A tyrosine sits on a loop beside a patch of helices, its ring touched by an antibody's light chain. It belongs to our target, a homeodomain fold-containing protein from Desulfonema.

Target sequence: MKNVRELTERELITLQSAHKNHPSARVRDRSHVIILSNKGYQLKKIADICQMTRQTVSATIDNWEQSGLRGLYDNPRPGRPRALTKEEEEFVQKMAKEEPHSVNNIITALEAERGKKVSRSTVKRVVKKKRKRNR

Starting antibody Fv: VH: QVQLVQSGAEVKKPGSSVKVSCKASGYSLKRDYMHWVRQAPGQGLEWMGWINLSNGKTQYNEKFKGRVTITADKSTSTAYMELSSLRSEDTAVYYCAREDFDLLYWGQGTTVTVSS VL: DIQMTQSPSSLSASVGDRVTITCKASQNIWIFLAWYQQKPGKAPKSLISSASLLDSGVPSRFSGSGSGTDFTLTISSLQPEDFATYFCQQGDGNSLTFGQGTKVEIK

Computed backbone of the complex, before any changes:
Amino acid sequence: MKNVRELTERELITLQSAHKNHPSARVRDRSHVIILSNKGYQLKKIADICQMTRQTVSATIDNWEQSGLRGLYDNPRPGRPRALTKEEEEFVQKMAKEEPHSVNNIITALEAERGKKVSRSTVKRVVKKKRKRNR
Amino acid sequence: QVQLVQSGAEVKKPGSSVKVSCKASGYSLKRDYMHWVRQAPGQGLEWMGWINLSNGKTQYNEKFKGRVTITADKSTSTAYMELSSLRSEDTAVYYCAREDFDLLYWGQGTTVTVSS
Amino acid sequence: DIQMTQSPSSLSASVGDRVTITCKASQNIWIFLAWYQQKPGKAPKSLISSASLLDSGVPSRFSGSGSGTDFTLTISSLQPEDFATYFCQQGDGNSLTFGQGTKVEIK
């Protein structure tokens, strides 16, 4: 059975606040793992509650035990950075308006003018995003 | 509770090195970070770096351009900071500080004077 | 790098006054902010961590508040032993940054 060492009162209060209020979803979720581990929950149960793999729960406990709060931040962030800047999104939307159904031309133009390689799905998403956001 | 006792004052010449020790007593430091912070006369606090006592990993302030080395000896509960290629502007009080979760607890300070 | 800016740089006050010191971070540091007191020739002494949690043995006249970028240390009724320099410190991420300090002087 793998559980965190007993948390101090300061640790518990801070982790409870992080779980509720930290701006990073990653930090919120990992704080929850540590709180549950302190209550004696097994890895399997924590994984089910937190919607994580058992391996991720185990790694979260290890990082906390080695690094404290900083261990909650140190894992690679899931998800992607934006593929395009705001200026590049405006360029895509302008081209889509001028030449409807020309996704391949937009990809080529981004590569030629900005040195940017993007997927078709990224371009399509940006075109759809403009219609929704301008309301 | 945990006490941090630093080595004594040092007078050094430019171009030399200084190694300051910081001994922790009271209990074993396992998960804590040990920081080094300096304060030049009349100035604020300047963070130099930390060592993670659980895994030996370090992080340094880029300002020191690789002149600082932080180490620890778990068997003696002692951390060390070595600053090389000393300059007159390195004259300061050097503090070790234990990070207990989210707060620093400070040693008494070690005065290092660099003069020709 | 996270910059910490304290206000004011110094203030004069009398015993019994309410004193307020502010600290502003250049980016969101959530509640990872601590306050320290330092008297001449002494090491800093911990007061508050996590923006608002008093360290053991710190008098209740000290309080901290804030989250995100704007933080406040308050001394509700200044005492003679409170004339000192106060520093904020952020600990978010892999480095520490200190504010420049606020000197509280007797009027």
């Amino acid at each position: 059975m793998k559980n965190v060492r007993e948390l101090t009162e300061r640790e518990l209060i801070t982790l409870q606040s992080a779980h509720k209020n930290h701006p990073s979803a990653r930090v919120r979720d990992r704080s929850h793992v540590i709180i549950l581990s302190n209550k004696g929950y097994q890895l399997k149960k924590i994984a089910d509650i937190c919607q994580m793999t058992r391996q991720t729960v185990s790694a979260t406990i290890d990082n906390w035990e080695q690094s404290g709060l900083r261990g909650l931040y140190d894992n690679p962030r899931p998800g992607r950075p934006r593929a395009l800047t705001k200026e590049e999104e405006e360029f895509v939307q302008k081209m889509a308006k001028e030449e409807p159904h020309s996704v391949n031309n937009i990809i080529t133009a981004l590569e030629a003018e900005r040195g940017k390689k993007v997927s078709r799905s990224t371009v399509k998403r940006v075109v759809k995003k403009k219609r929704k956001r301008n309301r | 509770q945990v006490q941090l006792v630093q080595s004594g004052a040092e007078v050094k010449k430019p171009g030399s090195s200084v190694k300051v020790s910081c001994k922790a007593s009271g209990y074993s430091l396992k998960r804590d970070y040990m920081h080094w912070v300096r304060q030049a006369p009349g100035q604020g606090l300047e963070w130099m770096g930390w060592i993670n006592l659980s895994n030996g990993k370090t992080q340094y302030n880029e300002k020191f351009k690789g002149r600082v080395t932080i180490t620890a000896d778990k068997s003696t509960s002692t951390a060390y900071m070595e600053l090389s290629s000393l300059r007159s502007e390195d004259t300061a009080v050097y503090y070790c500080a234990r990070e207990d979760f989210d707060l620093l607890y400070w040693g008494q300070g070690t005065t290092v004077t660099v003069s020709s | 790098d996270i910059q910490m800016t304290q206000s004011p740089s110094s203030l004069s006050a009398s015993v019994g006054d309410r004193v307020t010191i502010t600290c502003k971070a250049s980016q969101n540091i959530w509640i990872f902010l601590a306050w320290y007191q330092q008297k001449p020739g002494k090491a800093p002494k911990s007061l508050i961590s996590s923006a608002s949690l008093l360290d053991s043995g710190v008098p209740s006249r000290f309080s901290g508040s804030g989250s995100g970028t704007d933080f406040t240390l308050t001394i509700s009724s200044l005492q003679p032993e409170d004339f000192a320099t106060y520093f904020c410190q952020q600990g978010d991420g892999n480095s520490l940054t200190f504010g420049q300090g606020t000197k509280v002087e007797i009027k």

Every structure and binding effect here is computed rather than measured. Antibody residues carry a VH or VL label, and all others are the target's. Numbering is sequential along each chain. Each round modifies the template, meaning the best design so far.

## Round 1: VH Asn52

In CDR-H2, VH Asn52 hydrogen-bonds to Ser67 and the backbone of Gln66. What does VH Asn52 to Leu do?

Prediction: It is expected to help, and it joins the template. Leucine only grazes those residues, and VH Ser54 loses its bond to Gln66. The gain may come from contacts that appear elsewhere, including VL Ser50 with Thr14 and VL Leu53 with Ile13.

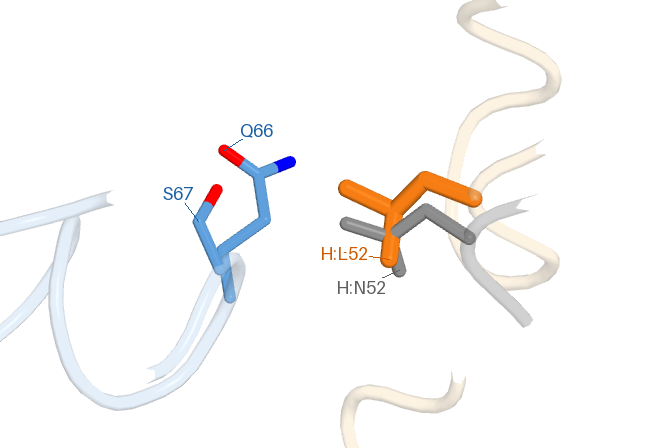
VH Asn52 (gray) to Leu (orange), with the target's Gln66 and Ser67 in blue. Dashes in these pictures mark polar contacts in a single prediction; the text counts only contacts that most of the models share.

## Round 2: VH Arg31, VH Leu52, VL Gly93

VH Arg31 forms a salt bridge with Glu11 and lies along Trp64 through Gly68. VH Leu52 grazes Gln66 and Ser67, and the VL Gly93 backbone bonds to Arg70. What if we combine VH Arg31 to Gln, VH Leu52 to His and VL Gly93 to Gln?

Prediction: Computed binding holds about level, so the template stays. VH Gln31 bonds to Arg5, VH His52 bonds to the Gln66 backbone, and VL Gln93 rests against Tyr73. These gains may offset the lost salt bridge.

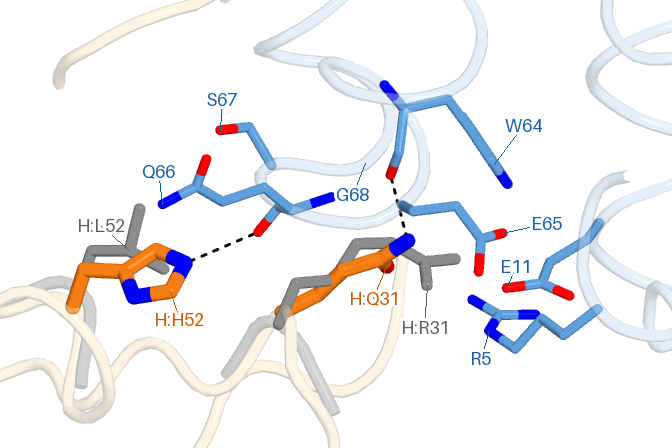
VH Arg31 to Gln and VH Leu52 to His, overlaid near Arg5, Glu11 and Trp64 through Gly68.

## Round 3: VL Leu96

VL Leu96 in CDR-L3 just brushes Arg70. Does VL Leu96 to Ile matter?

Prediction: Predicted affinity is about the same, and leucine stays. Isoleucine is equal in size and makes the same marginal contact, which probably explains the tie.

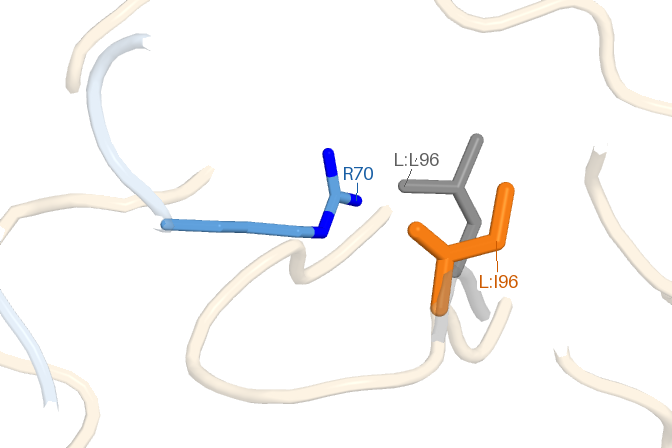
VL Leu96 to Ile beside Arg70.

## Round 4: VH Leu104, VL Trp30

VL Trp30 in CDR-L1 covers Thr14, Ser17, Ala18, Asn21, His22 and Pro23, while VH Leu104 has no lasting target contact. How do VH Leu104 to Asp and VL Trp30 to Asp fare together?

Prediction: Predicted affinity increases greatly, and both enter the template. VL Asp30 hydrogen-bonds to Ser17 and the Ala18 backbone, suggesting that this fairly polar patch suits a small acceptor. Elsewhere, VH Lys30 gains a salt bridge to Glu11 and VH Asp102 loses one to Arg10. VH Asp104 stays off the target, though an indirect contribution remains possible.

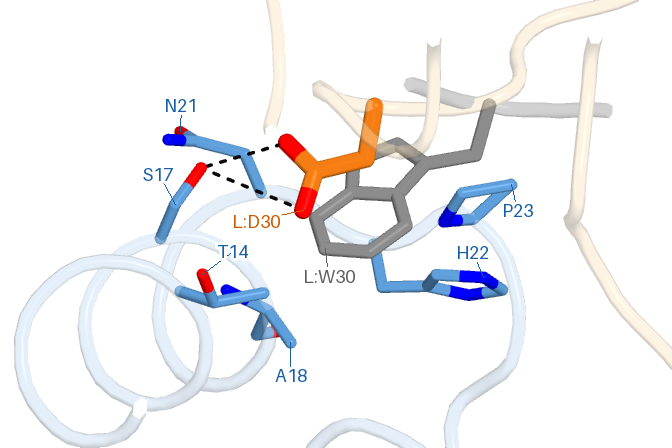
VL Trp30 to Asp among Thr14, Ser17, Ala18, Asn21, His22 and Pro23.

## Round 5: VH Lys30

VH Lys30 in CDR-H1 now pairs with Glu11. What happens with VH Lys30 to Arg?

Prediction: Computed binding goes down sharply, and the template is unchanged. The arginine leaves Glu11 and lies against Arg5, apparently trading attraction for repulsion.

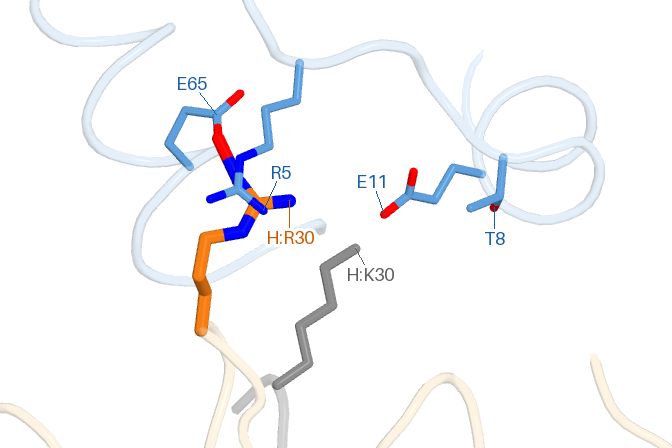
VH Lys30 to Arg near Arg5, Thr8, Glu11 and Glu65.

## Round 6: VL Phe32, VL Gly93

VL Phe32 nestles among Thr14, Ala18, His22 and Tyr73, and the VL Gly93 backbone now bonds to Tyr73. What follows from VL Phe32 to Tyr plus VL Gly93 to Asp?

Prediction: The pair is expected to hurt badly and is dropped. The ring exchanges Ala18 for Leu69, and the VL Asp93 backbone bonds to Arg70. Losing the links from VH Lys30 to Glu11 and VL Asp92 to Tyr73 may be part of the cost.

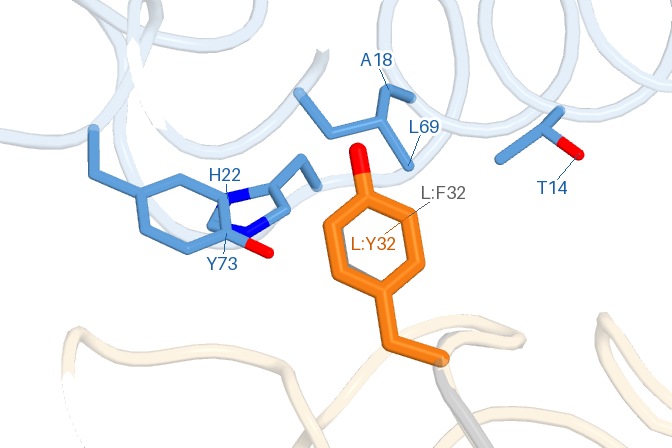
VL Phe32 to Tyr, overlaid near Thr14, Ala18, His22, Leu69 and Tyr73.

## Round 7: VH Lys30, VL Leu53

VL Leu53 in CDR-L2 leans on Arg10 and Ile13, while VH Lys30 pairs with Glu11. What about VH Lys30 to Arg with VL Leu53 to Val?

Prediction: Predicted affinity decreases steeply, so neither is kept. The arginine reaches Glu11 and the Glu6 backbone but remains near Arg5, and the shorter valine only skims the helix. Repulsion and lost packing could both contribute.

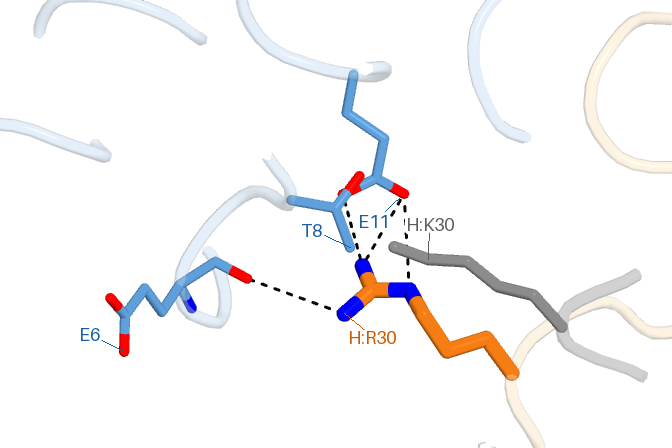
VH Lys30 to Arg with Glu6, Thr8 and Glu11.

## Round 8: VL Leu96

VL Leu96 still makes only glancing contact with Arg70. How does VL Leu96 to Trp fare?

Prediction: It is expected to hurt severely and is discarded. The variant cannot be placed reliably on the target, so crowding by the larger ring is only a guess.

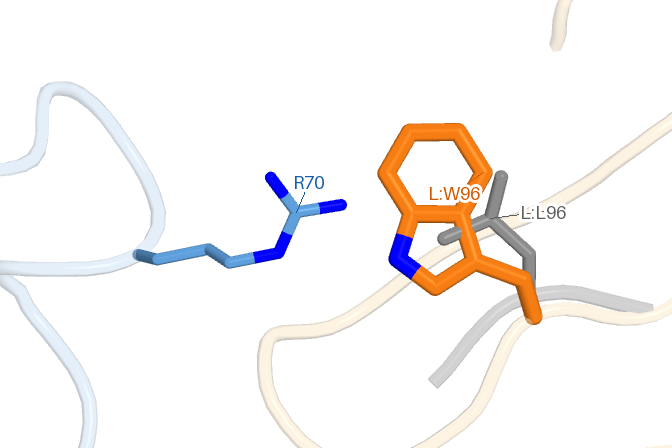
VL Leu96 to Trp near Arg70, laid onto the template's pose.

## Round 9: VH Phe101

VH Phe101 in CDR-H3 sits against Arg10, Glu11, Thr14 and Leu69. What does VH Phe101 to Glu bring?

Prediction: Computed binding goes down a long way, and phenylalanine stays. No dependable bound structure emerges. Glutamate plausibly sacrifices nonpolar packing while bringing a negative charge close to Glu11.

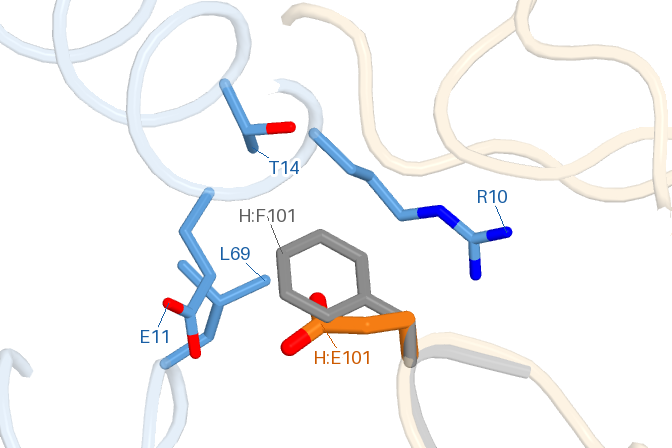
VH Phe101 to Glu on the template's pose, with Arg10, Glu11, Thr14 and Leu69.

## Round 10: VL Asp55

VL Asp55 forms a salt bridge with Arg10. What is the effect of VL Asp55 to Asn?

Prediction: Predicted affinity decreases greatly, so aspartate remains. Asparagine hardly reaches Arg10, and hydrogen bonds elsewhere disappear. Because the shapes are so similar, the missing charge is the likely cause.

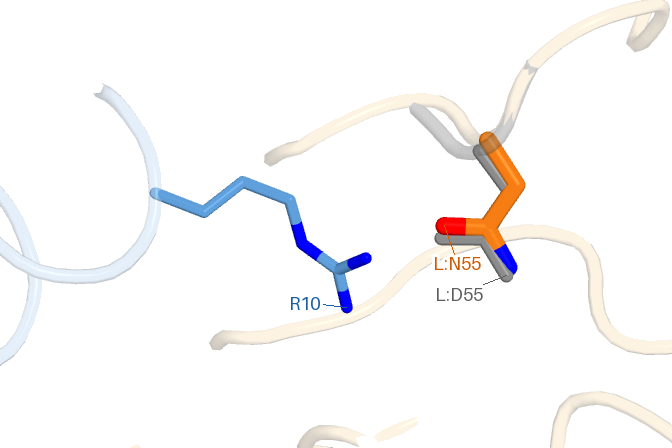
VL Asp55 to Asn, overlaid beside Arg10.

## Round 11: VL Gly91

VL Gly91 in CDR-L3 makes no consistent target contact. What comes of VL Gly91 to Trp?

Prediction: The substitution is expected to hurt a great deal and is left behind. The bound arrangement becomes uncertain, so contacts offer no explanation. The loop may need glycine's small size or flexibility.

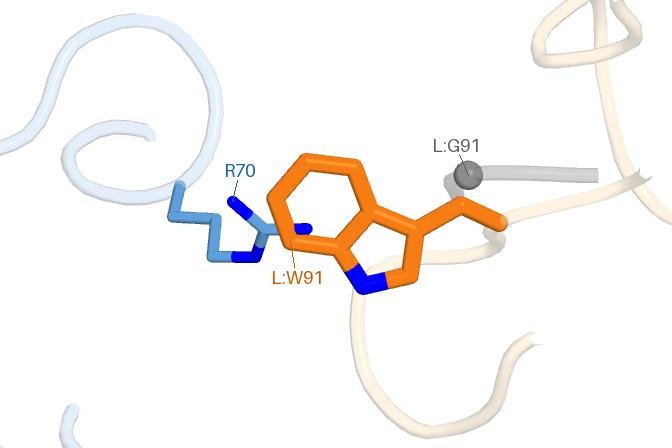
VL Gly91 to Trp on the template's pose, with Arg70.

## Round 12: VL Ser49

The framework residue VL Ser49 hydrogen-bonds to Arg10. How does VL Ser49 to Asn compare?

Prediction: Computed binding goes down steeply, and serine stays. The bond to Arg10 vanishes, as does the neighboring one from VL Ser50 to Thr14. The longer amide probably fits this spot poorly.

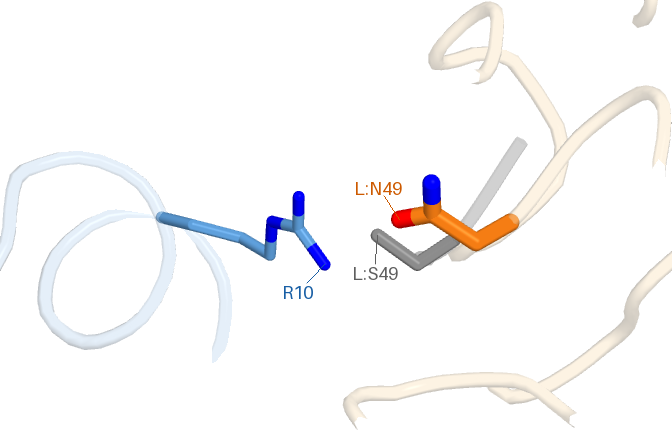
VL Ser49 to Asn next to Arg10.

## Round 13: VL Phe32

VL Phe32 touches Thr14, Ala18, His22 and Tyr73. What does VL Phe32 to Tyr do alone?

Prediction: Predicted affinity decreases sharply, leaving the template as it is. The ring meets Leu69 but loses Ala18 and Tyr73. Both tyrosine variants give up Ala18, suggesting that the hydroxyl displaces the ring, and this substitution could account for round 6.

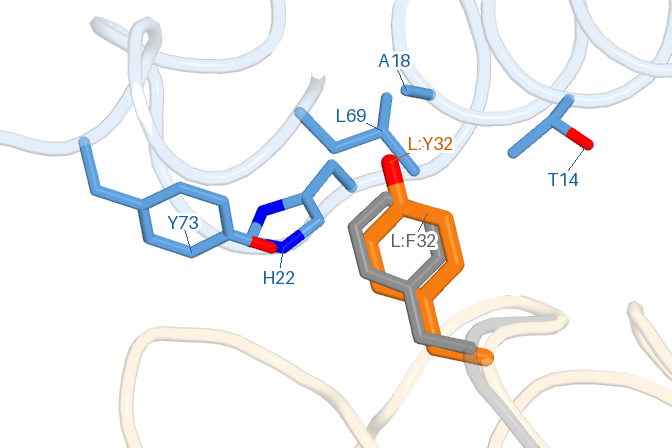
VL Phe32 to Tyr among Thr14, Ala18, His22, Leu69 and Tyr73.

## Round 14: VH Asp102, VL Leu53

VH Asp102 now has no stable target contact, and VL Leu53 rests on Arg10 and Ile13. What if VH Asp102 to Ile accompanies VL Leu53 to Val?

Prediction: Together they are expected to hurt heavily, and neither is kept. Both new side chains merely graze Arg10, while VL Phe32 loses Ala18 and Tyr73. Looser packing may be responsible.

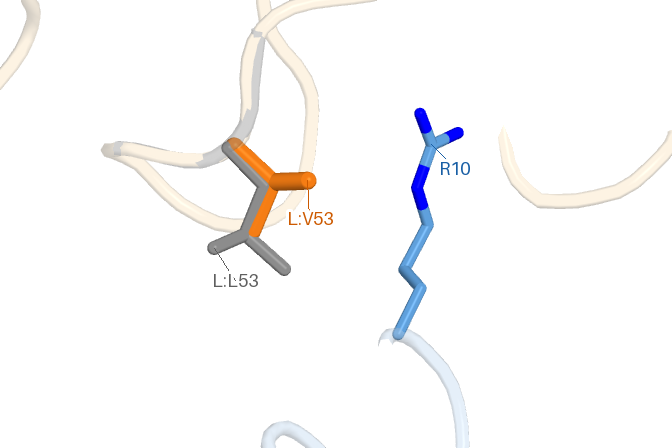
VL Leu53 to Val, overlaid beside Arg10.

## Round 15: VH Ser28, VH Lys30, VL Asn94

VH Ser28 has no regular target contact, VH Lys30 pairs with Glu11, and VL Asn94 brushes Arg70 and Asp74. What results from VH Ser28 to Thr, VH Lys30 to Arg and VL Asn94 to Phe?

Prediction: Computed binding goes up, and all three join the template. VL Phe94 spreads over Arg70 and the loop from Tyr73 through Pro76. VH Arg30 bridges Glu11 and Glu65, though still near Arg5, and VH Thr28 stays off the target. Since the arginine alone is expected to hurt, the new aromatic packing is a plausible source of the gain, but no variant isolates it.

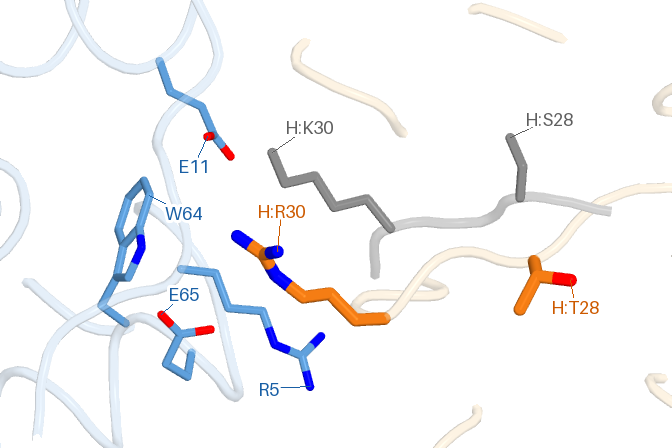
VH Lys30 to Arg and VH Ser28 to Thr, overlaid near Arg5, Glu11, Trp64 and Glu65.

## Round 16: VH Asp102, VL Leu53, VL Leu96

VH Asp102 lacks a steady target partner, VL Leu53 contacts Arg10 and Ile13, and VL Leu96 skims Arg70. How do VH Asp102 to Ile, VL Leu53 to Val and VL Leu96 to Trp fare together?

Prediction: Predicted affinity decreases greatly, and the template stands. None of the new side chains makes more than glancing contact. VH Asp100 loses a salt bridge to Arg10 and VL Phe94 slips off Arg70, which may add to the cost.

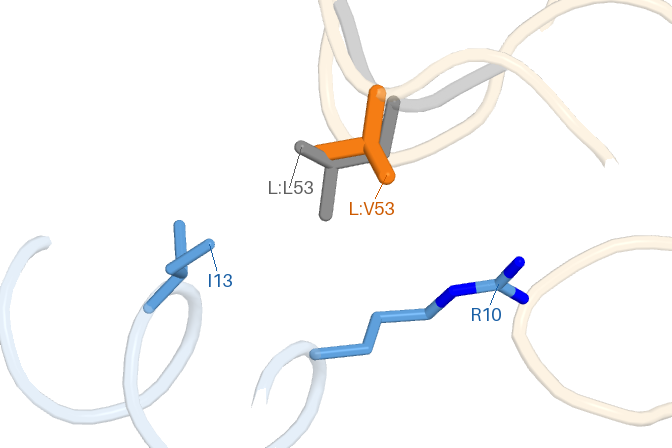
VL Leu53 to Val with Arg10 and Ile13.

## Round 17: VH Asp102

VH Asp102 in CDR-H3 still has no lasting target contact. What does VH Asp102 to Ile do by itself?

Prediction: Computed binding goes down sharply, so aspartate stays. Isoleucine scarcely meets Arg10, VH Phe101 loses Leu69, and VH Arg30 loses its bridge to Glu65. Direct contacts explain little here, but aspartate may support the loop's shape or complement the nearby positive charge.

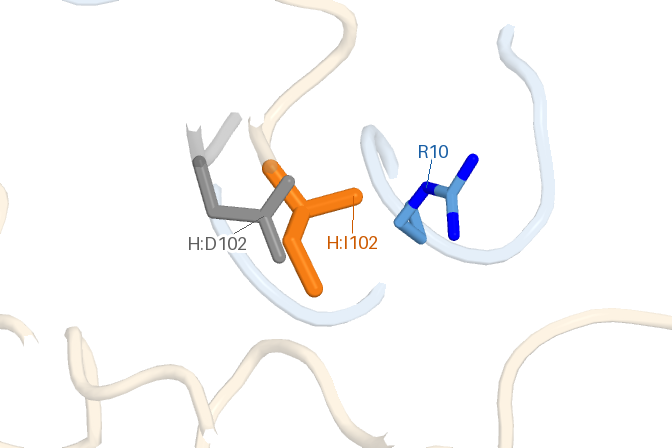
VH Asp102 to Ile near Arg10.

## What this target wants

The best design comes from round 15, with predicted affinity far above the start. It carries VH Ser28 to Thr, VH Lys30 to Arg, VH Asn52 to Leu, VH Leu104 to Asp, VL Trp30 to Asp and VL Asn94 to Phe, and its interface is modelled with confidence.

Final sequence: VH: QVQLVQSGAEVKKPGSSVKVSCKASGYTLRRDYMHWVRQAPGQGLEWMGWILLSNGKTQYNEKFKGRVTITADKSTSTAYMELSSLRSEDTAVYYCAREDFDLDYWGQGTTVTVSS VL: DIQMTQSPSSLSASVGDRVTITCKASQNIDIFLAWYQQKPGKAPKSLISSASLLDSGVPSRFSGSGSGTDFTLTISSLQPEDFATYFCQQGDGFSLTFGQGTKVEIK

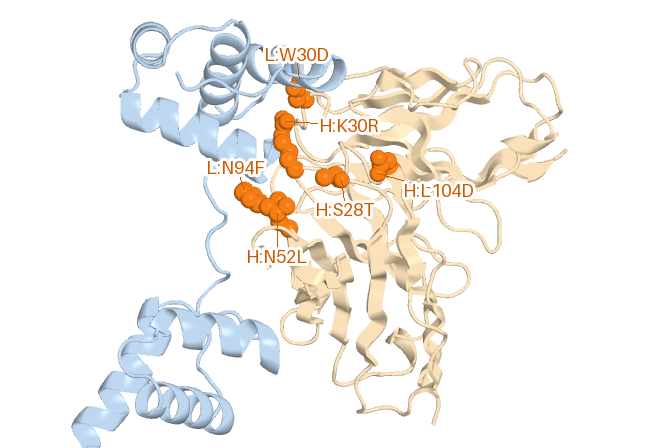
The final complex, with the target pale blue, the antibody pale orange and the changed side chains as orange spheres.

The predictions favor acidic and small polar partners for the target's Arg10: VH Asp100, VL Asp55 and VL Ser49. VH Glu99 similarly pairs with Arg70. Positive side chains at VH positions 30 and 31 meet Glu11, although Arg5 is close by, and VH Arg30 is favored only in the round 15 combination.

The preferred packing uses VH Phe101 and VL Phe32 around Thr14 and Leu69, with VL Leu53 on Ile13 and leucine over asparagine at VH position 52. A small acceptor facing Ser17 (VL Asp30) and an aromatic ring on the Tyr73 loop (VL Phe94) also look favorable, though each arrives with other substitutions.

The predictions argue against tryptophan at VL positions 91 and 96, tyrosine at VL position 32, asparagine at VL positions 49 and 55, and glutamate at VH position 101. Every combination containing VL Val53 is expected to hurt too. So is replacing VH Asp102 with isoleucine, a reminder that a residue can matter without steadily touching the target.